Our target is the antibiotic biosynthesis monooxygenase from Hyphomicrobiales.

Here is its sequence: MIVSLIATLMAHPETREELFRLLVDQVGPTRAEHGCIDYNLHIDASDPCVFVFYENWESQADLDAHMKMPHLEPLLSQIDRLLAKPIEMWRLQPAELAATG

And here is the starting nanobody: DVQLVESGGGLVQPGGSLRLSCAASGFTFSDYPHGWFRQAPGKEREFIGTISEKGRIIWYAVSEKGRFTISRDNSKNTLYLQMNSLRPEDTAVYYCARLEGLGGEDSVDYWGQGTLVTVSS

Computed backbone of the complex, before any changes:
């Protein structure tokens, strides 16, 4: 079952540029992981310190494996300093698609 | 033995705020994700959210971000739920839970006894 989610990360003003660089650096390696369908980084239109990933994974197991990948370590080892609050994730369900296409 | 004890429930007016606590004992609190659930009268139990072992990731099933915030203090073996801008439909018994993973009610292995929150003018 496809896992769809939004993940939100909020930097402090003084850590914003550093966080942004680390997040950009994650995009390529994450998109290459087994089971990654979408991994799209956005900046909140009103708050430049807020970053949002829209993600789709082929399975929960693939998402769980992603959370343990070594390429996340530069971010995860510094996350308490870089973020103003914990990463917040919102799980989505694909809307039921009618056959009327 | 595993115990989860909720506290902080009570009567609150619409628009008000309330902070629930869940005191954990009988296991290593920091080894497990934990979550909050609620059950309104006559309804099925509803998942609110889950927080990872170190508190660095919070998964919310409810789309009302910013009203409810989950946190934990591993040094005090305590899980928290901060509820703001409360509405009458938030009236429910609120439960804390220990989970084996971040996957909602099916991942729960221990439930607290619950604390009643009533939102009424």
């Amino acid at each position: 079952m496809i896992v769809s989610l939004i993940a939100t990360l909020m930097a402090h003003p003084e850590t914003r540029e550093e966080l942004f660089r680390l997040l950009v650096d994650q995009v390529g390696p994450t998109r290459a992981e087994h089971g990654c369908i979408d991994y799209n980084l956005h900046i909140d239109a009103s708050d430049p310190c807020v970053f949002v990933f829209y993600e789709n994974w082929e399975s929960q197991a693939d998402l769980d494996a992603h959370m343990k990948m070594p390429h996340l370590e530069p971010l995860l080892s510094q996350i308490d300093r870089l973020l103003a609050k914990p990463i917040e994730m919102w799980r989505l369900q694909p809307a039921e698609l009618a056959a009327t296409g | 033995d595993v115990q989860l004890v909720e506290s902080g429930g009570g009567l609150v007016q619409p628009g008000g705020s309330l902070r629930l606590s869940c005191a954990a004992s009988g296991f290593t609190f920091s080894d497990y994700p934990h979550g909050w659930f609620r059950q309104a009268p006559g309804k099925e139990r509803e998942f609110i959210g889950t927080i990872s072992e170190k508190g660095r990731i919070i998964w919310y099933a409810v789309s009302e971000k910013g009203r409810f915030t989950i946190s934990r203090d591993n040094s005090k073996n305590t899980l928290y739920l901060q509820m703001n801008s409360l509405r009458p439909e938030d009236t429910a018994v609120y439960y804390c839970a220990r989970l084996e993973g971040l996957g909602g009610e099916d991942s729960v292995d221990y439930w607290g006894q619950g604390t009643l929150v009533t939102v009424s003018s």

Every structure and binding outcome that follows comes from computation, and none has been measured.

The first design carries R56Y and W59K in the binder's CDR2, numbering sequentially along each chain, and the pair is predicted to strongly disfavor complex formation. At the start, binder R56 rests against target I79, forms a salt bridge with D80 and shares a backbone hydrogen bond with I87. Binder W59 lies against target M89, W90 and R91. The variant has no reliable placement on the target. Tyrosine gives up the charge that pairs with D80, and lysine may be repelled by R91, but we cannot separate the two effects. The starting sequence remains our working design, the one each new variant is built on and compared with.

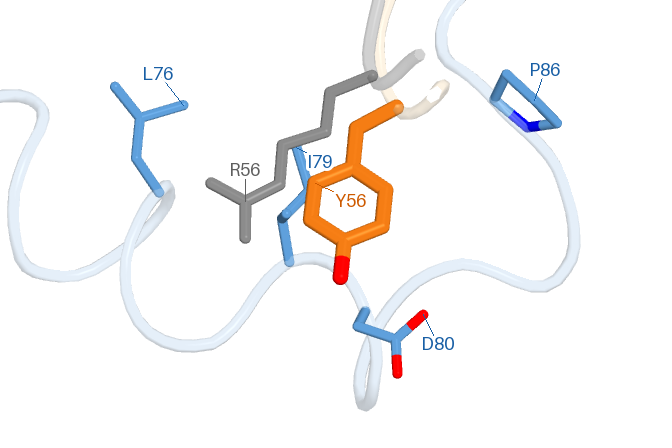
Binder mutation R56Y is shown beside target L76, I79, D80 and P86, with the old side chain gray, the new one orange and the target's residues blue. Each close-up shows one of several predicted models, with close polar atoms joined by dashes; a bond that most other predictions lack is treated as absent in the text.

One would expect the I58Y variant to bind far more weakly than the working design. Binder I58 touches target P86, while its backbone hydrogen-bonds to the backbone of target I87 and M89, much as neighboring strands pair in a sheet. With tyrosine, no convincing complex emerges. Perhaps the rigid aromatic ring cannot fit beside the paired backbones. We keep isoleucine.

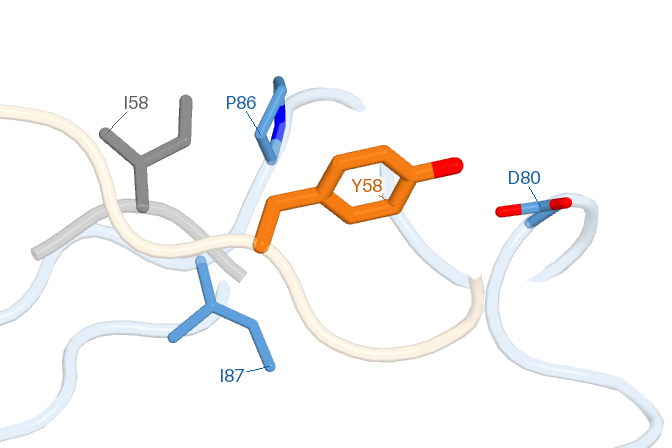
Binder mutation I58Y is shown with target D80, P86 and I87.

If I58L is made instead, the binder is predicted to bind about equally well. Leucine preserves the backbone bonds and the contact with target P86, and also reaches E88. Elsewhere, binder I57 loses touch with target M67, and binder Y60 with target E88. The gain and the losses may roughly cancel, and the working design stays as it is.

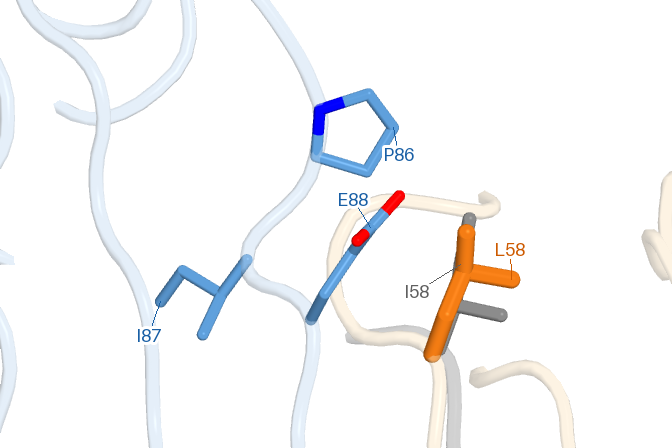
Binder mutation I58L is shown with target P86, I87 and E88.

G55Y, also in CDR2, appears to impair predicted binding severely. Binder G55 only grazes target P86, yet with tyrosine there the binder cannot be placed with confidence. Glycine takes little room and allows backbone angles that other residues resist, and either property could matter here. The mutation is dropped.

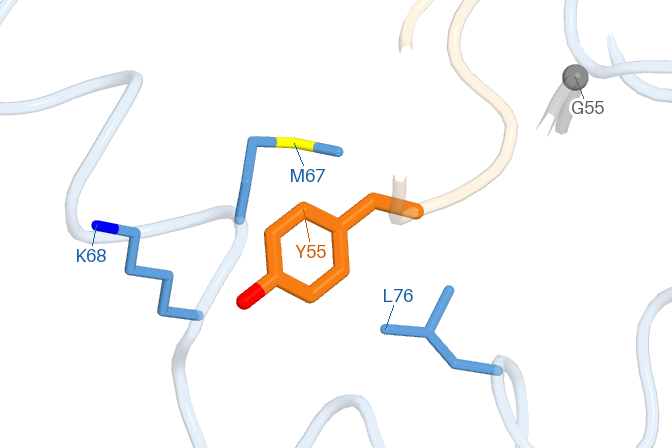
The G55Y variant is laid onto the earlier design's pose, with target M67, K68 and L76 drawn.

As for G55V, predicted binding suffers greatly. Valine is much smaller than tyrosine, but glycine's light touch on target P86 again gives way to an uncertain pose. Together, these designs suggest that the loop needs glycine's flexibility or has very little space at this spot. Binder G55 stays.

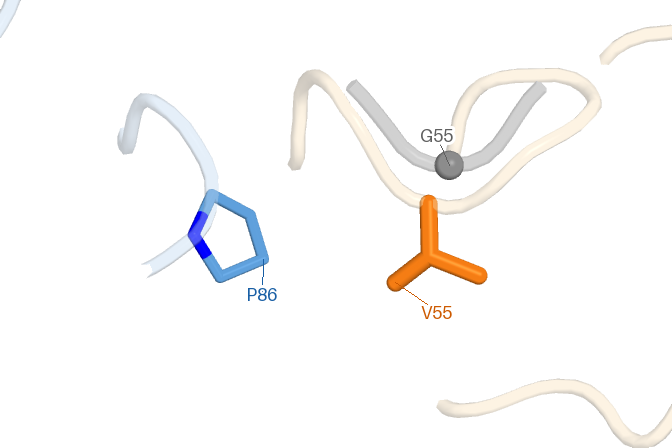
Binder mutation G55V is shown with target P86.

Over in CDR3, G101E likely favors complex formation, according to the prediction. Binder G101 has no consistent contact with the target. The new glutamate sits near target D64, another negative charge, and binder I57 loses its contact with target M67. Neither change looks helpful, so the contacts do not explain the result. G101E joins the working design.

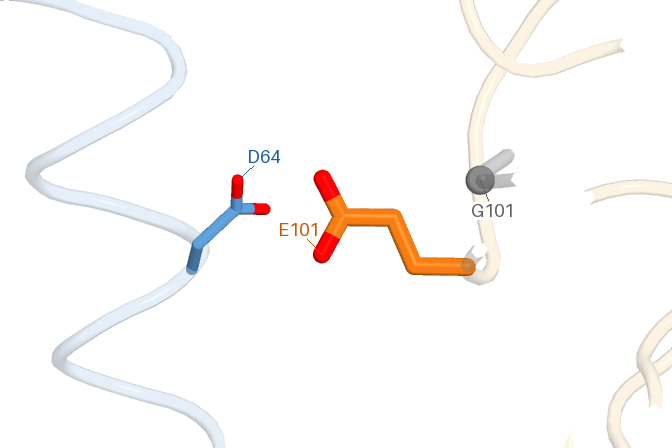
Binder mutation G101E is shown with target D64.

One would expect the R56N variant, compared with this updated working design, to bind more weakly. Asparagine still leans on target I79 and keeps the backbone bond to I87, but it is neutral and cannot form the salt bridge with target D80. That charge pair seems to be worth something in this setting, and we retain arginine.

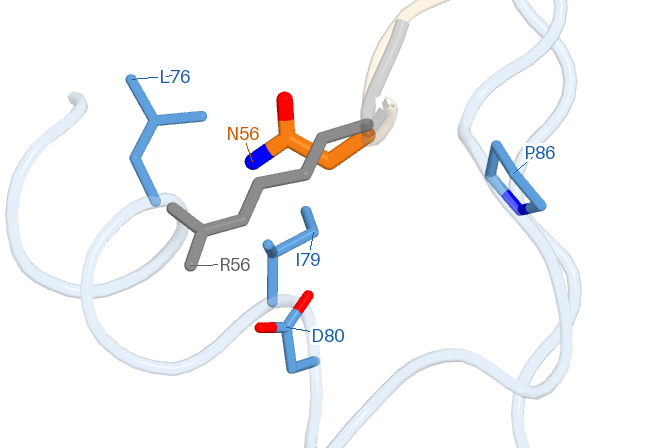
Binder mutation R56N is shown with target L76, I79, D80 and P86.

If W59E is made, the binder is predicted to bind worse. In the working design, binder W59 spreads across target L5, L63, M89 and R91. Glutamate keeps M89 and R91, even forming a salt bridge with the arginine, but no longer reaches the leucines. A plausible reading is that the salt bridge does not repay the cost of putting a charge on a largely nonpolar patch. We set this design aside.

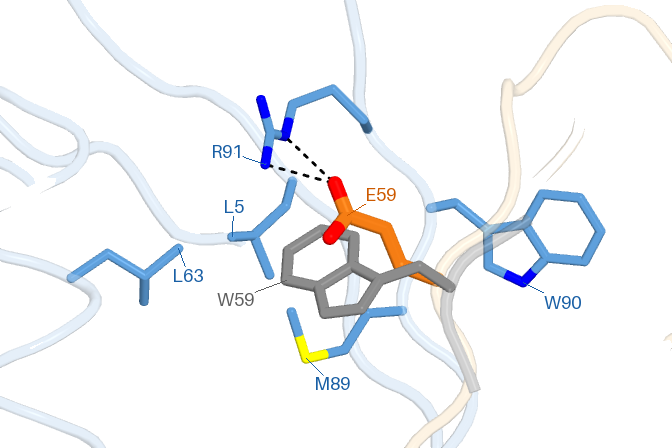
Binder mutation W59E is shown with target L5, L63, M89, W90 and R91.

I58L, now tried with E101 present, appears to impair modelled binding. As before, leucine touches target P86 and E88 and holds the backbone bonds to I87 and M89. Binder R56 also gains close contact with target D80. Nothing here accounts for the decline, but notice that the same mutation made little difference in the starting sequence. An outcome can depend on the rest of the binder. Isoleucine is retained.

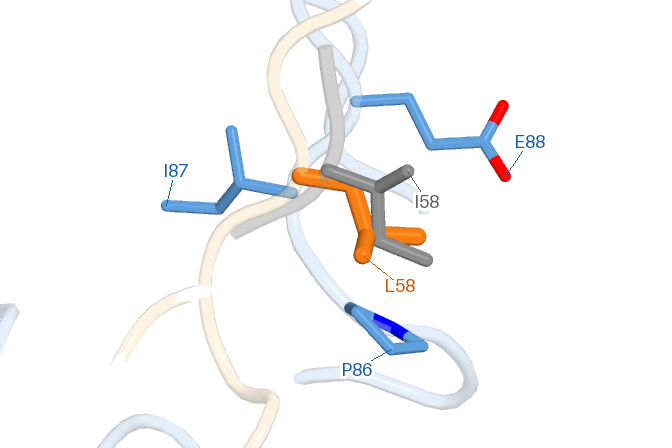
Binder mutation I58L is shown beside target P86, I87 and E88.

With I57N, predicted binding suffers badly. Binder I57 nestles against target I87 and M89, both hydrophobic, and the asparagine variant finds no dependable pose. A polar amide would probably have to shed water there without finding good hydrogen-bond partners in return. The working design is unchanged.

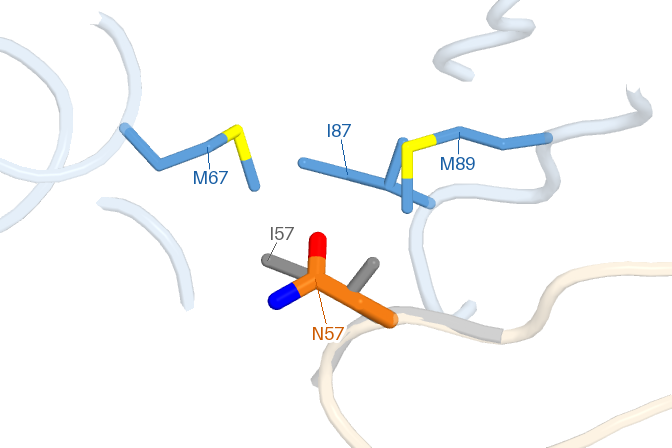
Binder mutation I57N is shown with target M67, I87 and M89.

Back in CDR3, G104N is predicted to favor complex formation. Where glycine makes no lasting contact, asparagine lies against target Q60 and hydrogen-bonds to D64, both in a helical part of the target. Next door, binder G103 gains a backbone hydrogen bond to target R91. Here the amide has polar partners, which may be why it suits this position. We carry G104N forward alongside G101E.

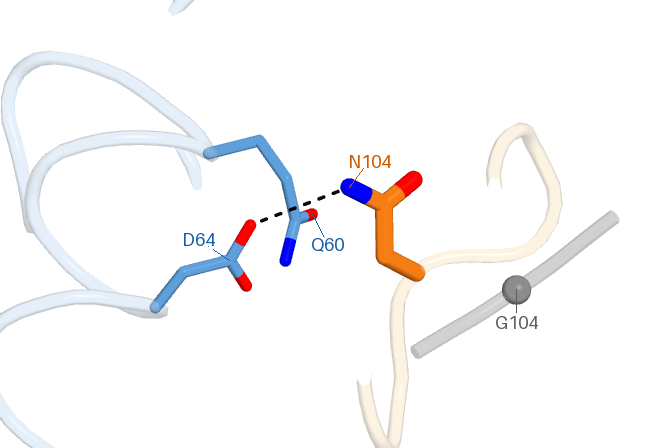
Binder mutation G104N is shown with target Q60 and D64, the old binder laid onto the new pose.

One would expect the I58R variant to bind about as tightly as the working design. Arginine maintains the contact with target P86 and the backbone bonds to I87 and M89, while binder N104 settles against target D64. Position 58 therefore seems to work largely through its backbone. A flexible side chain can presumably turn its charge toward water and fit where tyrosine's ring does not. With no clear gain, the mutation is left out.

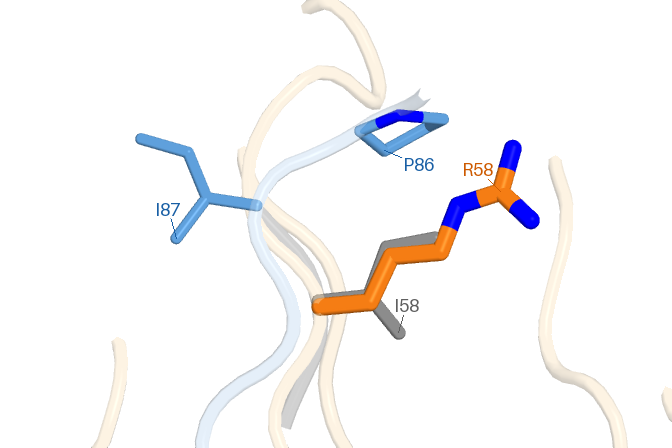
Binder mutation I58R is shown with target P86 and I87.

If I57F and L102K are made together, the binder is expected to bind about equally well. Phenylalanine keeps isoleucine's contacts with target I87 and M89 and extends to M67 and L76. Binder L102 only brushes target D64, and lysine finds no steady partner. Meanwhile, the working design's salt bridge from binder E101 to target K68 disappears, as does the bond from binder G103 to target R91. Broader hydrophobic contact may offset a looser CDR3, although neither mutation is tested alone. We adopt neither.

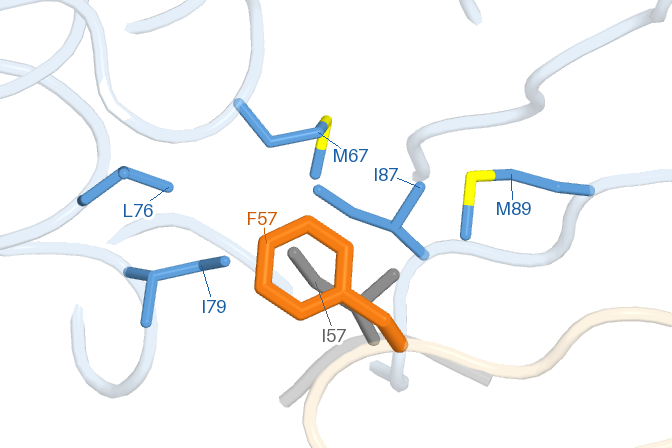
Binder mutation I57F is shown with target M67, L76, I79, I87 and M89.

The related pair I57L and L102R appears to impair computed binding. Leucine touches target M67, I87 and M89 but does not reach L76, and arginine makes no sustained contact. The same CDR3 links to target K68 and R91 are lost. Perhaps leucine compensates less than phenylalanine, or perhaps arginine disturbs the loop more than lysine. This design cannot tell us which, and it is not carried forward.

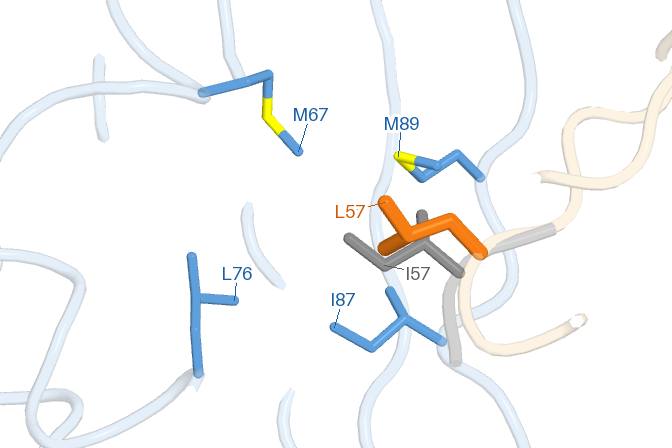
Binder mutation I57L is shown with target M67, L76, I87 and M89.

As for I58L combined with W59V, predicted binding improves greatly. Leucine retains the contact with target P86 and the backbone bonds to I87 and M89. Valine touches just M89 and R91, giving up tryptophan's contacts with target L5, L63 and W90. Binder Y60 loses contact with target E88, but binder V62 gains a backbone hydrogen bond to the backbone of target R91.

Valine is compact and well suited to strands, so it may let the backbones pair over a longer stretch. Since I58L alone brings no gain in earlier settings, it is tempting to credit W59V, but no variant isolates it and the two may cooperate. Both enter the working design.

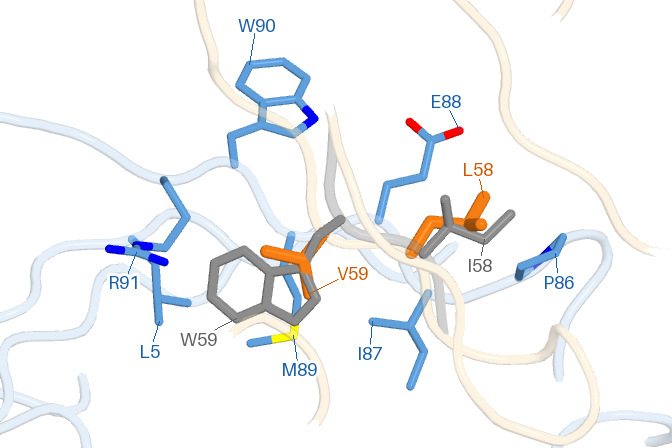
Binder mutations I58L and W59V are shown with target L5, P86, I87, E88, M89, W90 and R91.

In this setting, R56N is predicted to leave complex formation about unaffected. Asparagine again keeps target I79 and the backbone bond to I87, while losing the salt bridge and close contact with D80. This time, binder I57 also reaches target I79. That added contact, or the longer backbone pairing, may make the salt bridge easier to spare. We keep R56.

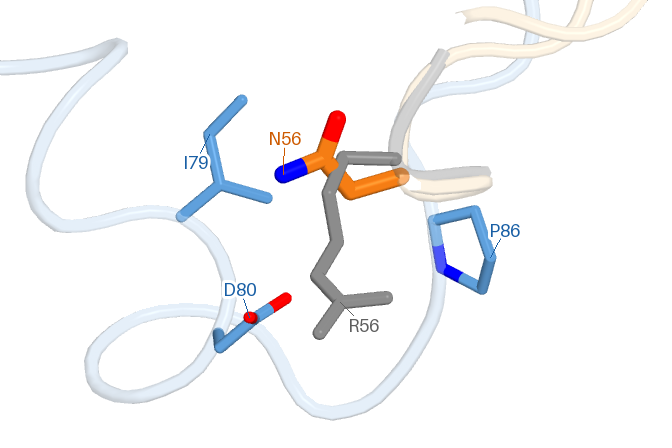
Binder mutation R56N is shown with target I79, D80 and P86.

One would expect the variant with V59A and L102V to bind far more weakly than the working design. Binder V59 sits against target M89 and R91, whereas binder L102 only skims target Q60, D64 and M67. With both changed, there is no trustworthy pose to inspect. Alanine may be too small to support the paired strands, though a branched valine at position 102 could also reshape CDR3. Neither mutation is kept.

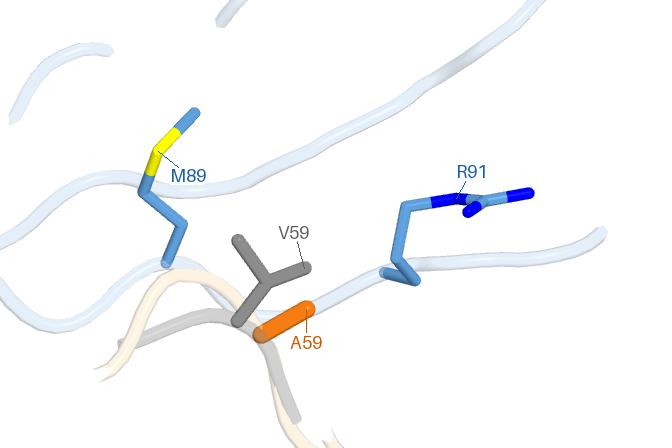
Binder mutation V59A is shown with target M89 and R91, the variant laid onto the earlier design's pose.

The best design of the series therefore carries I58L, W59V, G101E and G104N. It is predicted to bind far better than the start, and its interface is modelled with confidence.

Here is its sequence: DVQLVESGGGLVQPGGSLRLSCAASGFTFSDYPHGWFRQAPGKEREFIGTISEKGRILVYAVSEKGRFTISRDNSKNTLYLQMNSLRPEDTAVYYCARLEELGNEDSVDYWGQGTLVTVSS

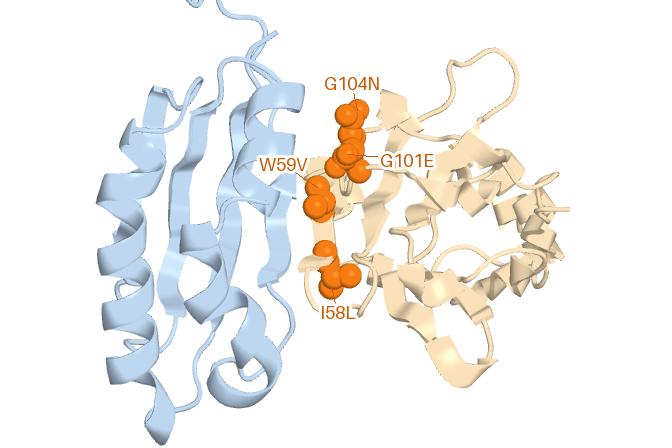
The whole final complex is shown with the target pale blue, the binder pale orange and the side chains that differ from the start as orange spheres.

So what does this target want from a binder? The predictions favor backbone pairing along the target strand from I87 to R91, supplied by binder R56 and L58 in CDR2 and by framework Y60 and V62. Around that pairing, binder F47, V62 and K65 rest against target R91, L92 and W90, respectively.

Within the binder's CDR2, they favor glycine at 55 and a hydrophobic side chain at 57, facing target I87 and M89. Leucine at 58 with valine at 59 is the best combination tried, although 58 also accommodates isoleucine or arginine. Arginine at 56 pairs with target D80, a benefit that depends on the surrounding sequence. In CDR3, they favor asparagine at 104, against target Q60 and D64, and glutamate at 101, which pairs with target K68 in the final complex despite lying near D64.

The predictions argue against tyrosine or valine at binder position 55, a polar amide at 57, tyrosine at 58 and glutamate at 59. Lysine or alanine at 59 and replacements at 102 also call for caution, though these appear only alongside other mutations. Overall, they favor side chains that leave the backbone pairing undisturbed, with polar partners for the target's nearby helix.